The target is a RidA family protein from Deinococcus, possibly a single domain of it. Its binding site combines an exposed strand edge, a helix bearing both hydrophobic and acidic side chains, and an adjoining loop.

Target sequence: MDKALSLQARTFRIGLDSEEAAAHAGLLSRQVYLVLGRLIAELRAQQCTLRDVHRLTFLVTDIGSMGEAYECLEQLNDLNDPPAGSAVVVPALTHSGALVEVECVCSPEGTRTPAKAPQG

The starting design is a 65-residue minibinder that pairs its second strand with the target's strand edge and lays its first helix against the target's helix.

Starting sequence: MKKDVDVSLEKNEDGNFILTFGKPGSKEAQKIAIRLIKKFAKLLEQNPDKVEEINELLQEIIKEL

In silico complex, binder last:
Amino acid sequence: MDKALSLQARTFRIGLDSEEAAAHAGLLSRQVYLVLGRLIAELRAQQCTLRDVHRLTFLVTDIGSMGEAYECLEQLNDLNDPPAGSAVVVPALTHSGALVEVECVCSPEGTRTPAKAPQG
Amino acid sequence: MKKDVDVSLEKNEDGNFILTFGKPGSKEAQKIAIRLIKKFAKLLEQNPDKVEEINELLQEIIKEL
């Protein structure tokens, strides 16, 4: 039986659009940096930080990319408590030229399940 | 002082490689995990049919930390 926490969790996936993927084709470190920067911006838009992340999953098209994705996360993460996660090699990503995408599961602390808008 | 490094490699039922990493217990553990991930991803890239042997070696190294 699932806990109420799963009802508050948010899952989203960050990747480059088609123009970005083409512009940075073959440039794994650049793509990882862009994807992680967008992840952090999206977390802020949801009033979260990396501390609120339950799980990160990196999707990569090449086995050799697994280490670089985690290394870039370490370089961007000032926290002493980085999230757990995984990296998965997949045959293809959303756009031609894309080498990495990230899926994030997070729950903002104190966020209630939105059952209704506040109505007084 | 124990080091909390938790990294593993496997192949799932679809034939895709998965690297799993737990929360490191310290910044030092995180840096060690990064070095291990990079080294063992290269080994796996060069020997994709030997994932179980490669992961076994990885776990032996982690045990010695």

All structures here are computed rather than measured, as is each verdict on whether a replacement helps, harms or preserves binding. Each trial modifies the working design, the best so far, and is compared with it. Residues belong to the binder unless marked as the target's.

## Trial 1: I34N/K38P

With I34N/K38P, predicted binding is far weaker. In the starting helix, I34 rests against target Y70, E71 and E74, while K38 forms a salt bridge with target E71. The variant cannot be placed reliably. Proline probably disrupts the helix, though the polar asparagine may also contribute.

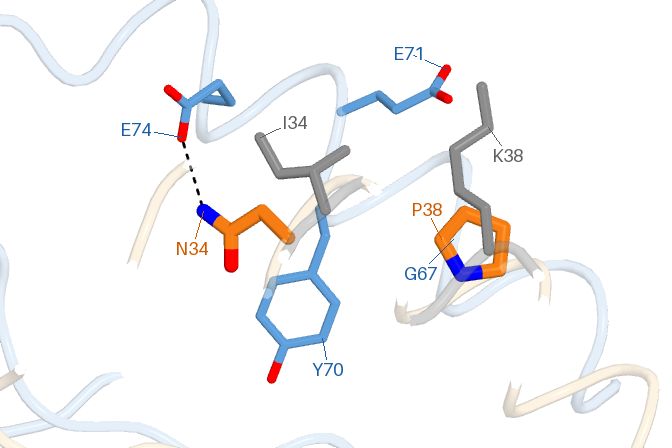
I34N/K38P beside target G67, Y70, E71 and E74, with old side chains gray, new ones orange and target residues blue. Dashes in these pictures mark polar contacts in a single prediction; only those that persist from model to model count as bonds in the text.

## Trial 2: K23Y/I37V

K23Y/I37V comes out behind in the prediction. In the loop, tyrosine reaches target Y70 but gives up lysine's salt bridge to target D81. In the helix, valine keeps touching target Y70 and trades target G67 for M66. K27 also loses its bridge to target E74, so reduced charge pairing is a plausible cause.

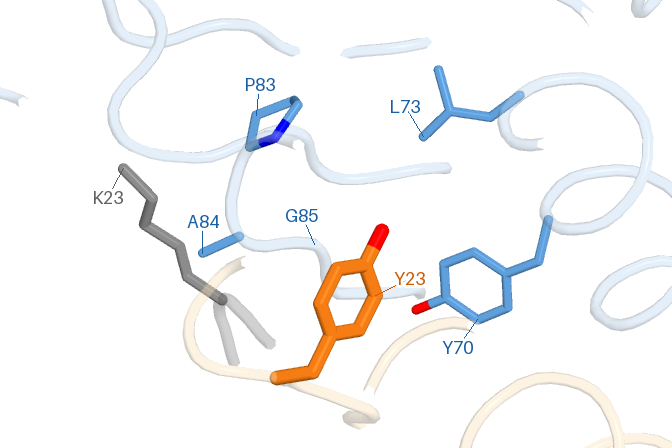
K23Y near target Y70, P83 and A84, with the old binder laid onto the new pose.

## Trial 3: F17I/K38E

F17I/K38E is a poorer predicted binder. On the strand, isoleucine preserves phenylalanine's contacts with target I63 and V89. The charge reversal at 38 looks more costly, since it removes the salt bridge to target E71 and brings an acid toward an acidic surface.

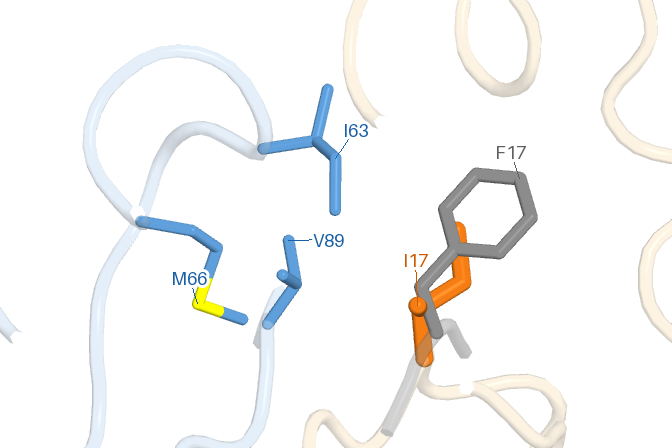
F17I beside target I63, M66 and V89.

## Trial 4: F17H/A41T

F17H/A41T is predicted to bind better and becomes the working design. Histidine keeps the backbone hydrogen bond to target V89 but loses the packing against target I63 and V89. Threonine in the helix now meets target I63, which alanine only grazed, and L19 gains contact with target A87. The added packing may outweigh the loss, but neither replacement can be credited alone.

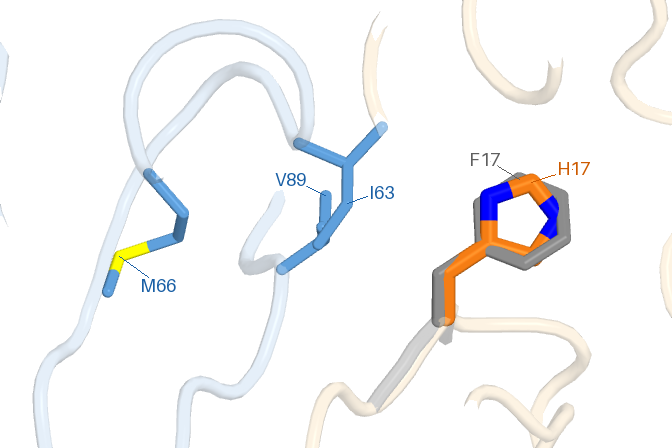
F17H beside target I63, M66 and V89.

## Trial 5: I18V/Q30R

Predicted binding is stronger with I18V/Q30R, and both replacements are carried forward. Valine touches target V88 as isoleucine did. In the helix, Q30 simply lay against target E74, whereas arginine forms a salt bridge with it, reaches target P82 and hydrogen-bonds to the backbone of target E74 and L79. A long, positive side chain appears to suit this junction of helix and loop.

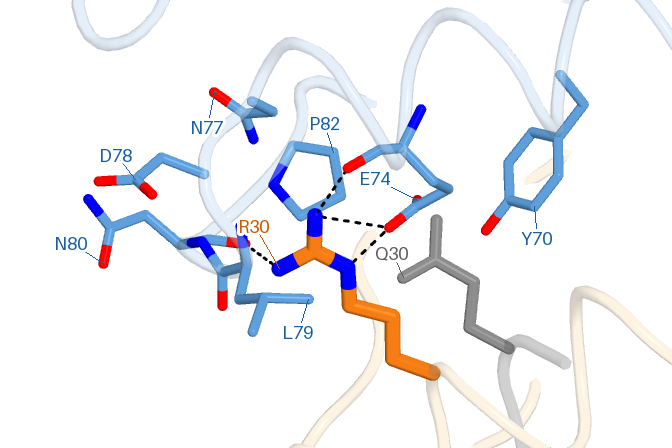
Q30R among target E74, N77, L79 and P82.

## Trial 6: M1G/R30K

M1G/R30K scores about level with the working design and is not adopted. Position 1 has no lasting target contact either way. Lysine stays against target E74 without arginine's salt bridge or hydrogen bonds, while A33 and I34 gain packing. Those particular bonds therefore seem dispensable, at least when the positive charge remains.

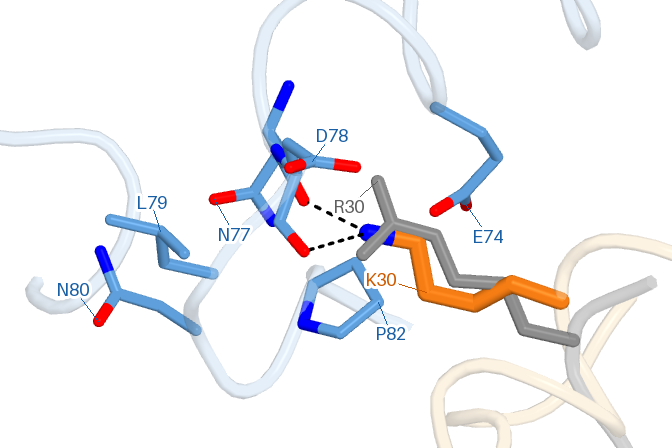
R30K near target E74, L79 and P82.

## Trial 7: G22E

G22E falls far behind in the prediction. This loop glycine only brushes target A84. Glutamate gains a salt bridge to target R55, but neighboring F21 loses its packing against target A84, G85 and S86. Glycine may allow a backbone shape that seats the ring, something a new charge pair cannot make up for.

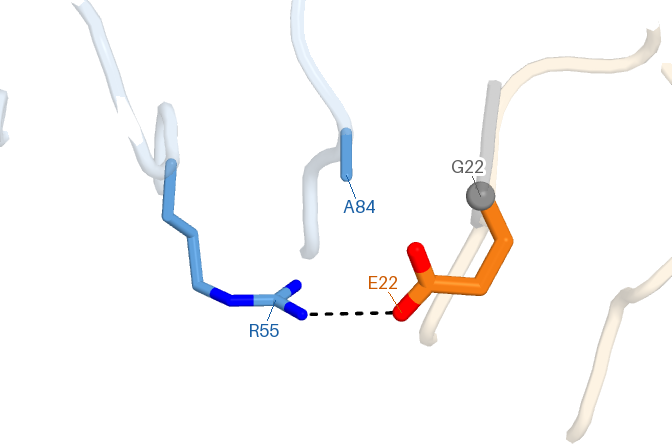
G22E with target R55 and A84.

## Trial 8: M1T/R30L

M1T/R30L is predicted to bind worse. Position 1 again makes no steady contact. Leucine still touches target P82 but loses arginine's links to target E74 and L79, and F21 sheds some packing. Since lysine was tolerated here, the missing positive charge is a likely factor.

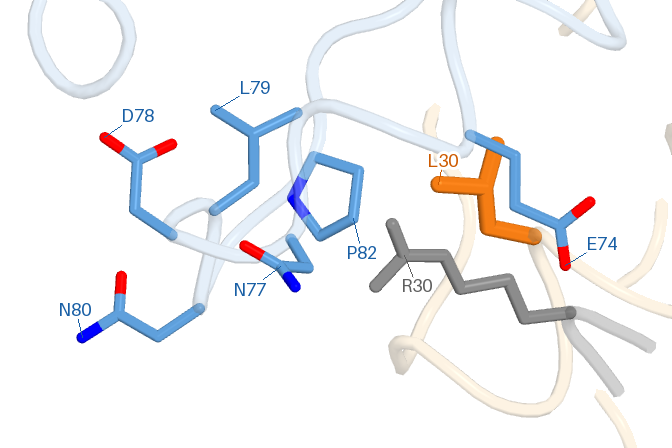
R30L near target E74, L79 and P82.

## Trial 9: I34T

I34T comes out ahead in the prediction and joins the working design. Isoleucine lay against target Y70 and E74, whereas threonine meets target E71. Farther along the helix, E45 gains a hydrogen bond to the backbone of target G64. A smaller, partly polar side chain may let the helix settle more comfortably on this acidic face.

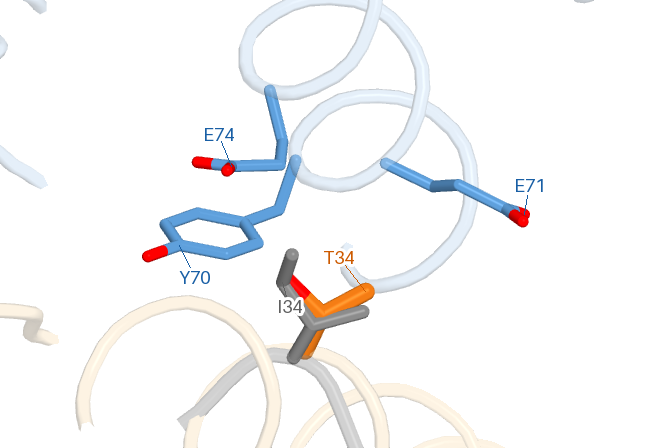
I34T facing target Y70, E71 and E74.

## Trial 10: F21L/K23E

F21L/K23E scores below the working design. Leucine retains the strand's hydrogen bond to target G85 and its contact with target Y70, but lacks the ring's packing across target A84, G85 and S86. At 23, attraction to target D81 gives way to two nearby negative charges. Either change could account for the decline.

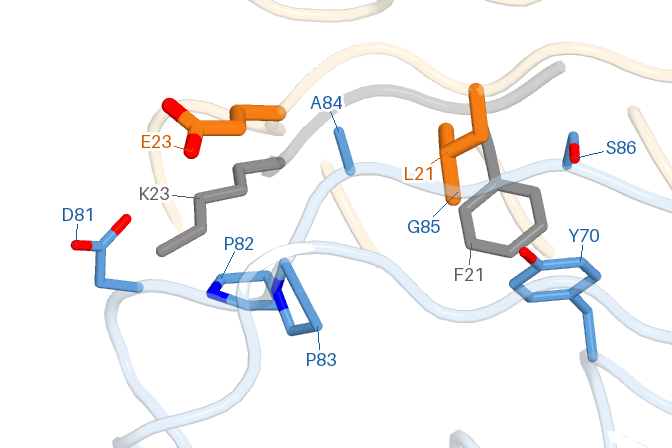
F21L/K23E with target Y70 and the stretch from D81 to S86.

## Trial 11: I37Q

I37Q makes a far poorer predicted binder. I37 extends from the helix onto target Y70, and with glutamine no dependable bound arrangement emerges. The likely reason is that a polar amide substitutes badly for a hydrocarbon against this aromatic ring.

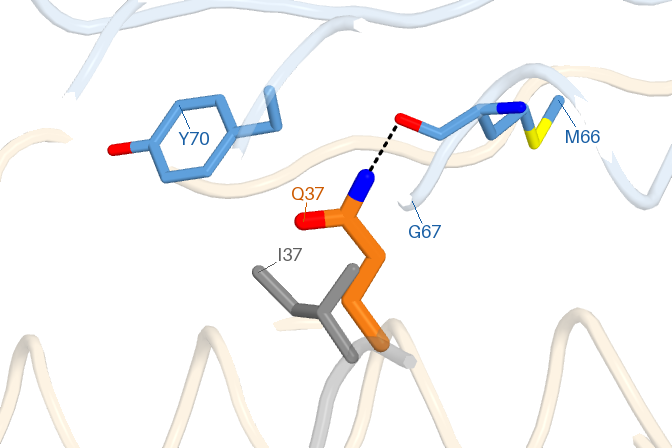
I37Q near target M66, G67 and Y70.

## Trial 12: K23L/T41E

Predicted binding is weaker for K23L/T41E. Leucine abandons the salt bridge to target D81 and settles among target Y70, L73, E74, N77 and P82. Glutamate at 41 exchanges threonine's packing against target M66 and G67 for contact with target G64 and a hydrogen bond to the target G67 backbone. L19, F21 and P24 all lose contacts, suggesting that the new interactions come at the expense of the strand and loop.

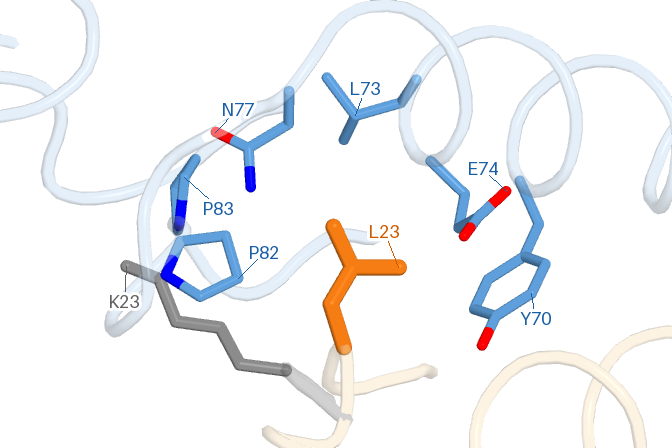
K23L among target Y70, L73, E74, N77 and P82, with the old binder laid onto the new pose.

## Trial 13: D4G/E45K

D4G/E45K leaves predicted binding about the same, so the working design stands. Loop position 4 has no steady contact before or after. Lysine at 45 stays against target I63 and swaps the hydrogen bond to target G64 for a salt bridge to target D62, apparently an even trade.

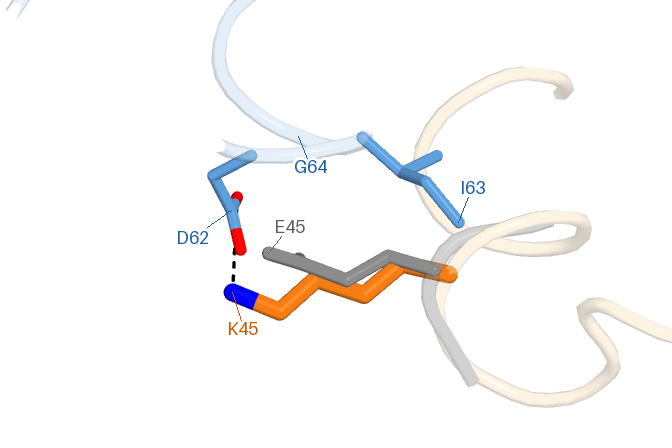
E45K beside target D62, I63 and G64.

## Trial 14: N16M/F21Y

N16M/F21Y roughly ties in the prediction and is not kept. Methionine rests on target V88, which asparagine hardly reached, without evident benefit. Tyrosine reproduces phenylalanine's contacts with target Y70, A84, G85 and S86, suggesting that either ring serves at 21.

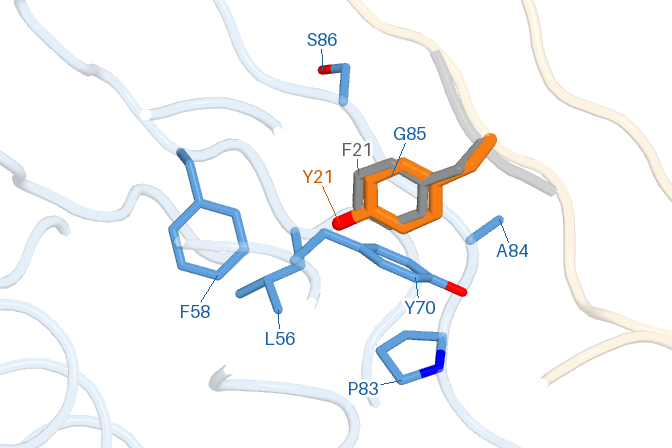
F21Y among target F58, Y70, A84, G85 and S86.

## Trial 15: R30Q/A33E

R30Q/A33E is predicted to bind far worse. Glutamine only skims the site where arginine bonded to target E74 and L79. Glutamate at helix position 33 hydrogen-bonds to target Y70, which alanine scarcely touched. Removing a positive charge while adding a negative one probably suits this acidic region poorly, and the extra bulk may also matter.

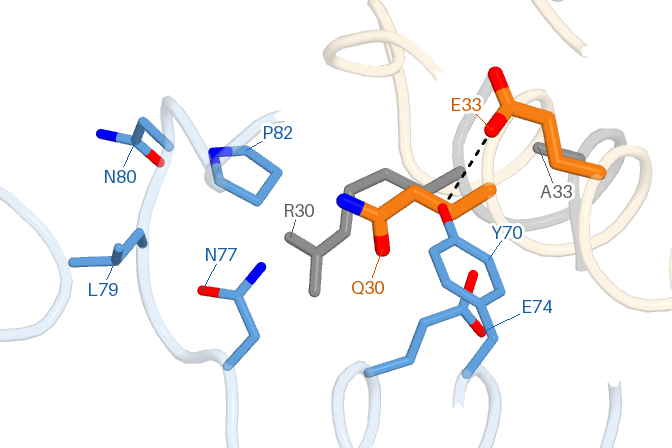
R30Q/A33E near target Y70, E74, L79 and P82.

## Trial 16: A33S

A33S scores far below the working design. Alanine has only glancing contact with target Y70, and serine has no steady partner on the target. K23 loses contact with target P83, and E45 its hydrogen bond to target G64. These modest changes do not explain so large a drop.

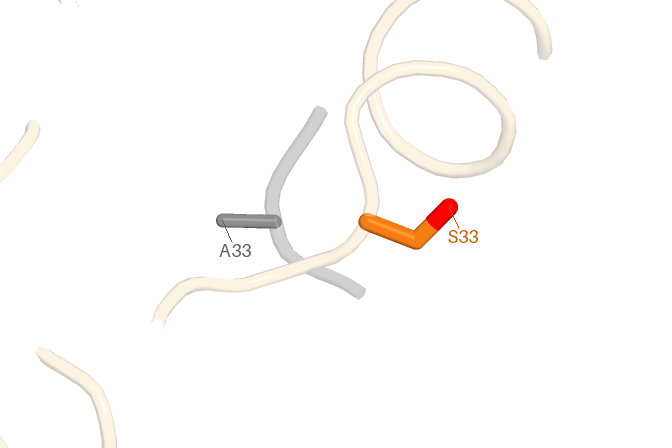
A33S with the old binder laid onto the new pose and no target residue close enough to draw.

## Trial 17: L19R/E45A

With L19R/E45A, predicted binding is much weaker. L19 normally lies against target M66 and A87 and pairs with the latter's backbone, while E45 meets target I63 and G64. The variant has no trustworthy placement. Forcing a charge into the hydrophobic middle of the interface is the likelier cause, although L19R is not tested alone.

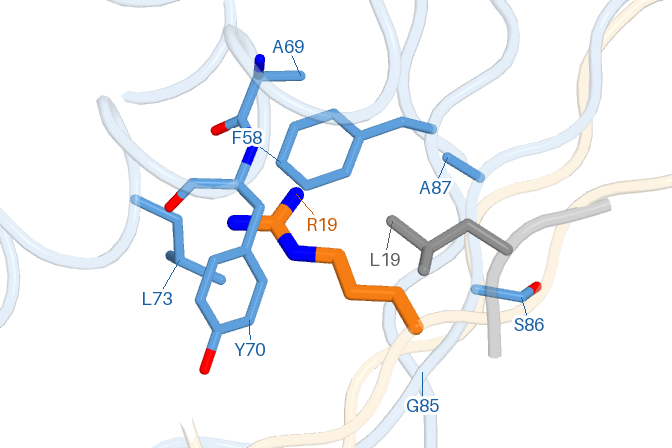
L19R near target F58, Y70 and A87, with the variant laid onto the earlier design's pose.

## Trial 18: L44I/E45D

L44I/E45D ends up far behind in the prediction. Isoleucine keeps leucine's contact with target I63. The shorter aspartate loses glutamate's hold on target I63 and G64 and sits near the negative charge of target D62, while T41 shifts from target G67 to I63. Repulsion may contribute, as may both new residues' weaker preference for helices.

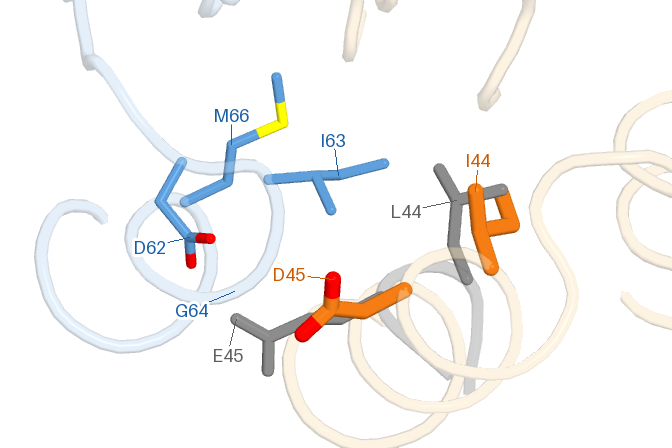
L44I/E45D beside target D62, I63, G64 and M66.

## The final design

The best design is the one reached in trial 9, carrying F17H/I18V/Q30R/I34T/A41T. It is predicted to bind far better than the start, and its interface is modelled with confidence.

Final sequence: MKKDVDVSLEKNEDGNHVLTFGKPGSKEARKIATRLIKKFTKLLEQNPDKVEEINELLQEIIKEL

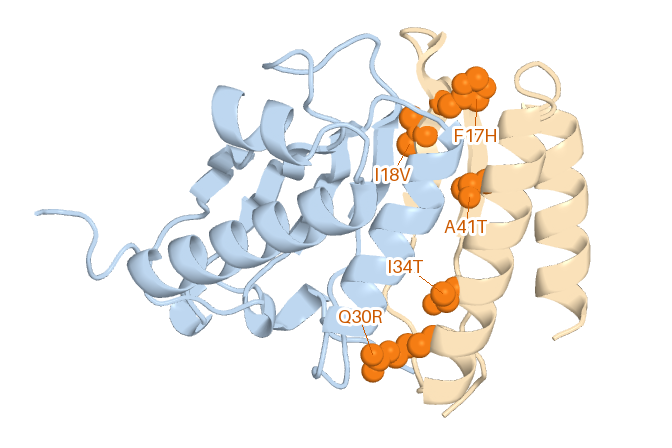
The final complex, with the target pale blue, the binder pale orange and side chains that differ from the start as orange spheres.

## What this target wants

The predictions favor a strand whose positions 17, 19 and 21 pair with the backbone of target V89, A87 and G85. Its core appears to need a hydrophobic residue at 19 and an aromatic ring at 21, followed by glycine at 22.

Toward the target's acids, they favor positive side chains: lysine at 23 for target D81, arginine or lysine at 30 near target E74, and lysine at 38 for target E71. These preferences are inferred from paired replacements. The helix scores best with alanine at 33, threonine at 34 and hydrophobic isoleucine at 37 against target Y70, while T41 and L44 cover target M66, G67 and I63. Position 45 accepts a long side chain of either charge.

The predictions argue against proline within the helix, polar or charged residues at 19 and 37, and larger residues at 22 and 33. They also discourage new acids near target D62, E71 and D81, and any added bond that costs the strand its packing.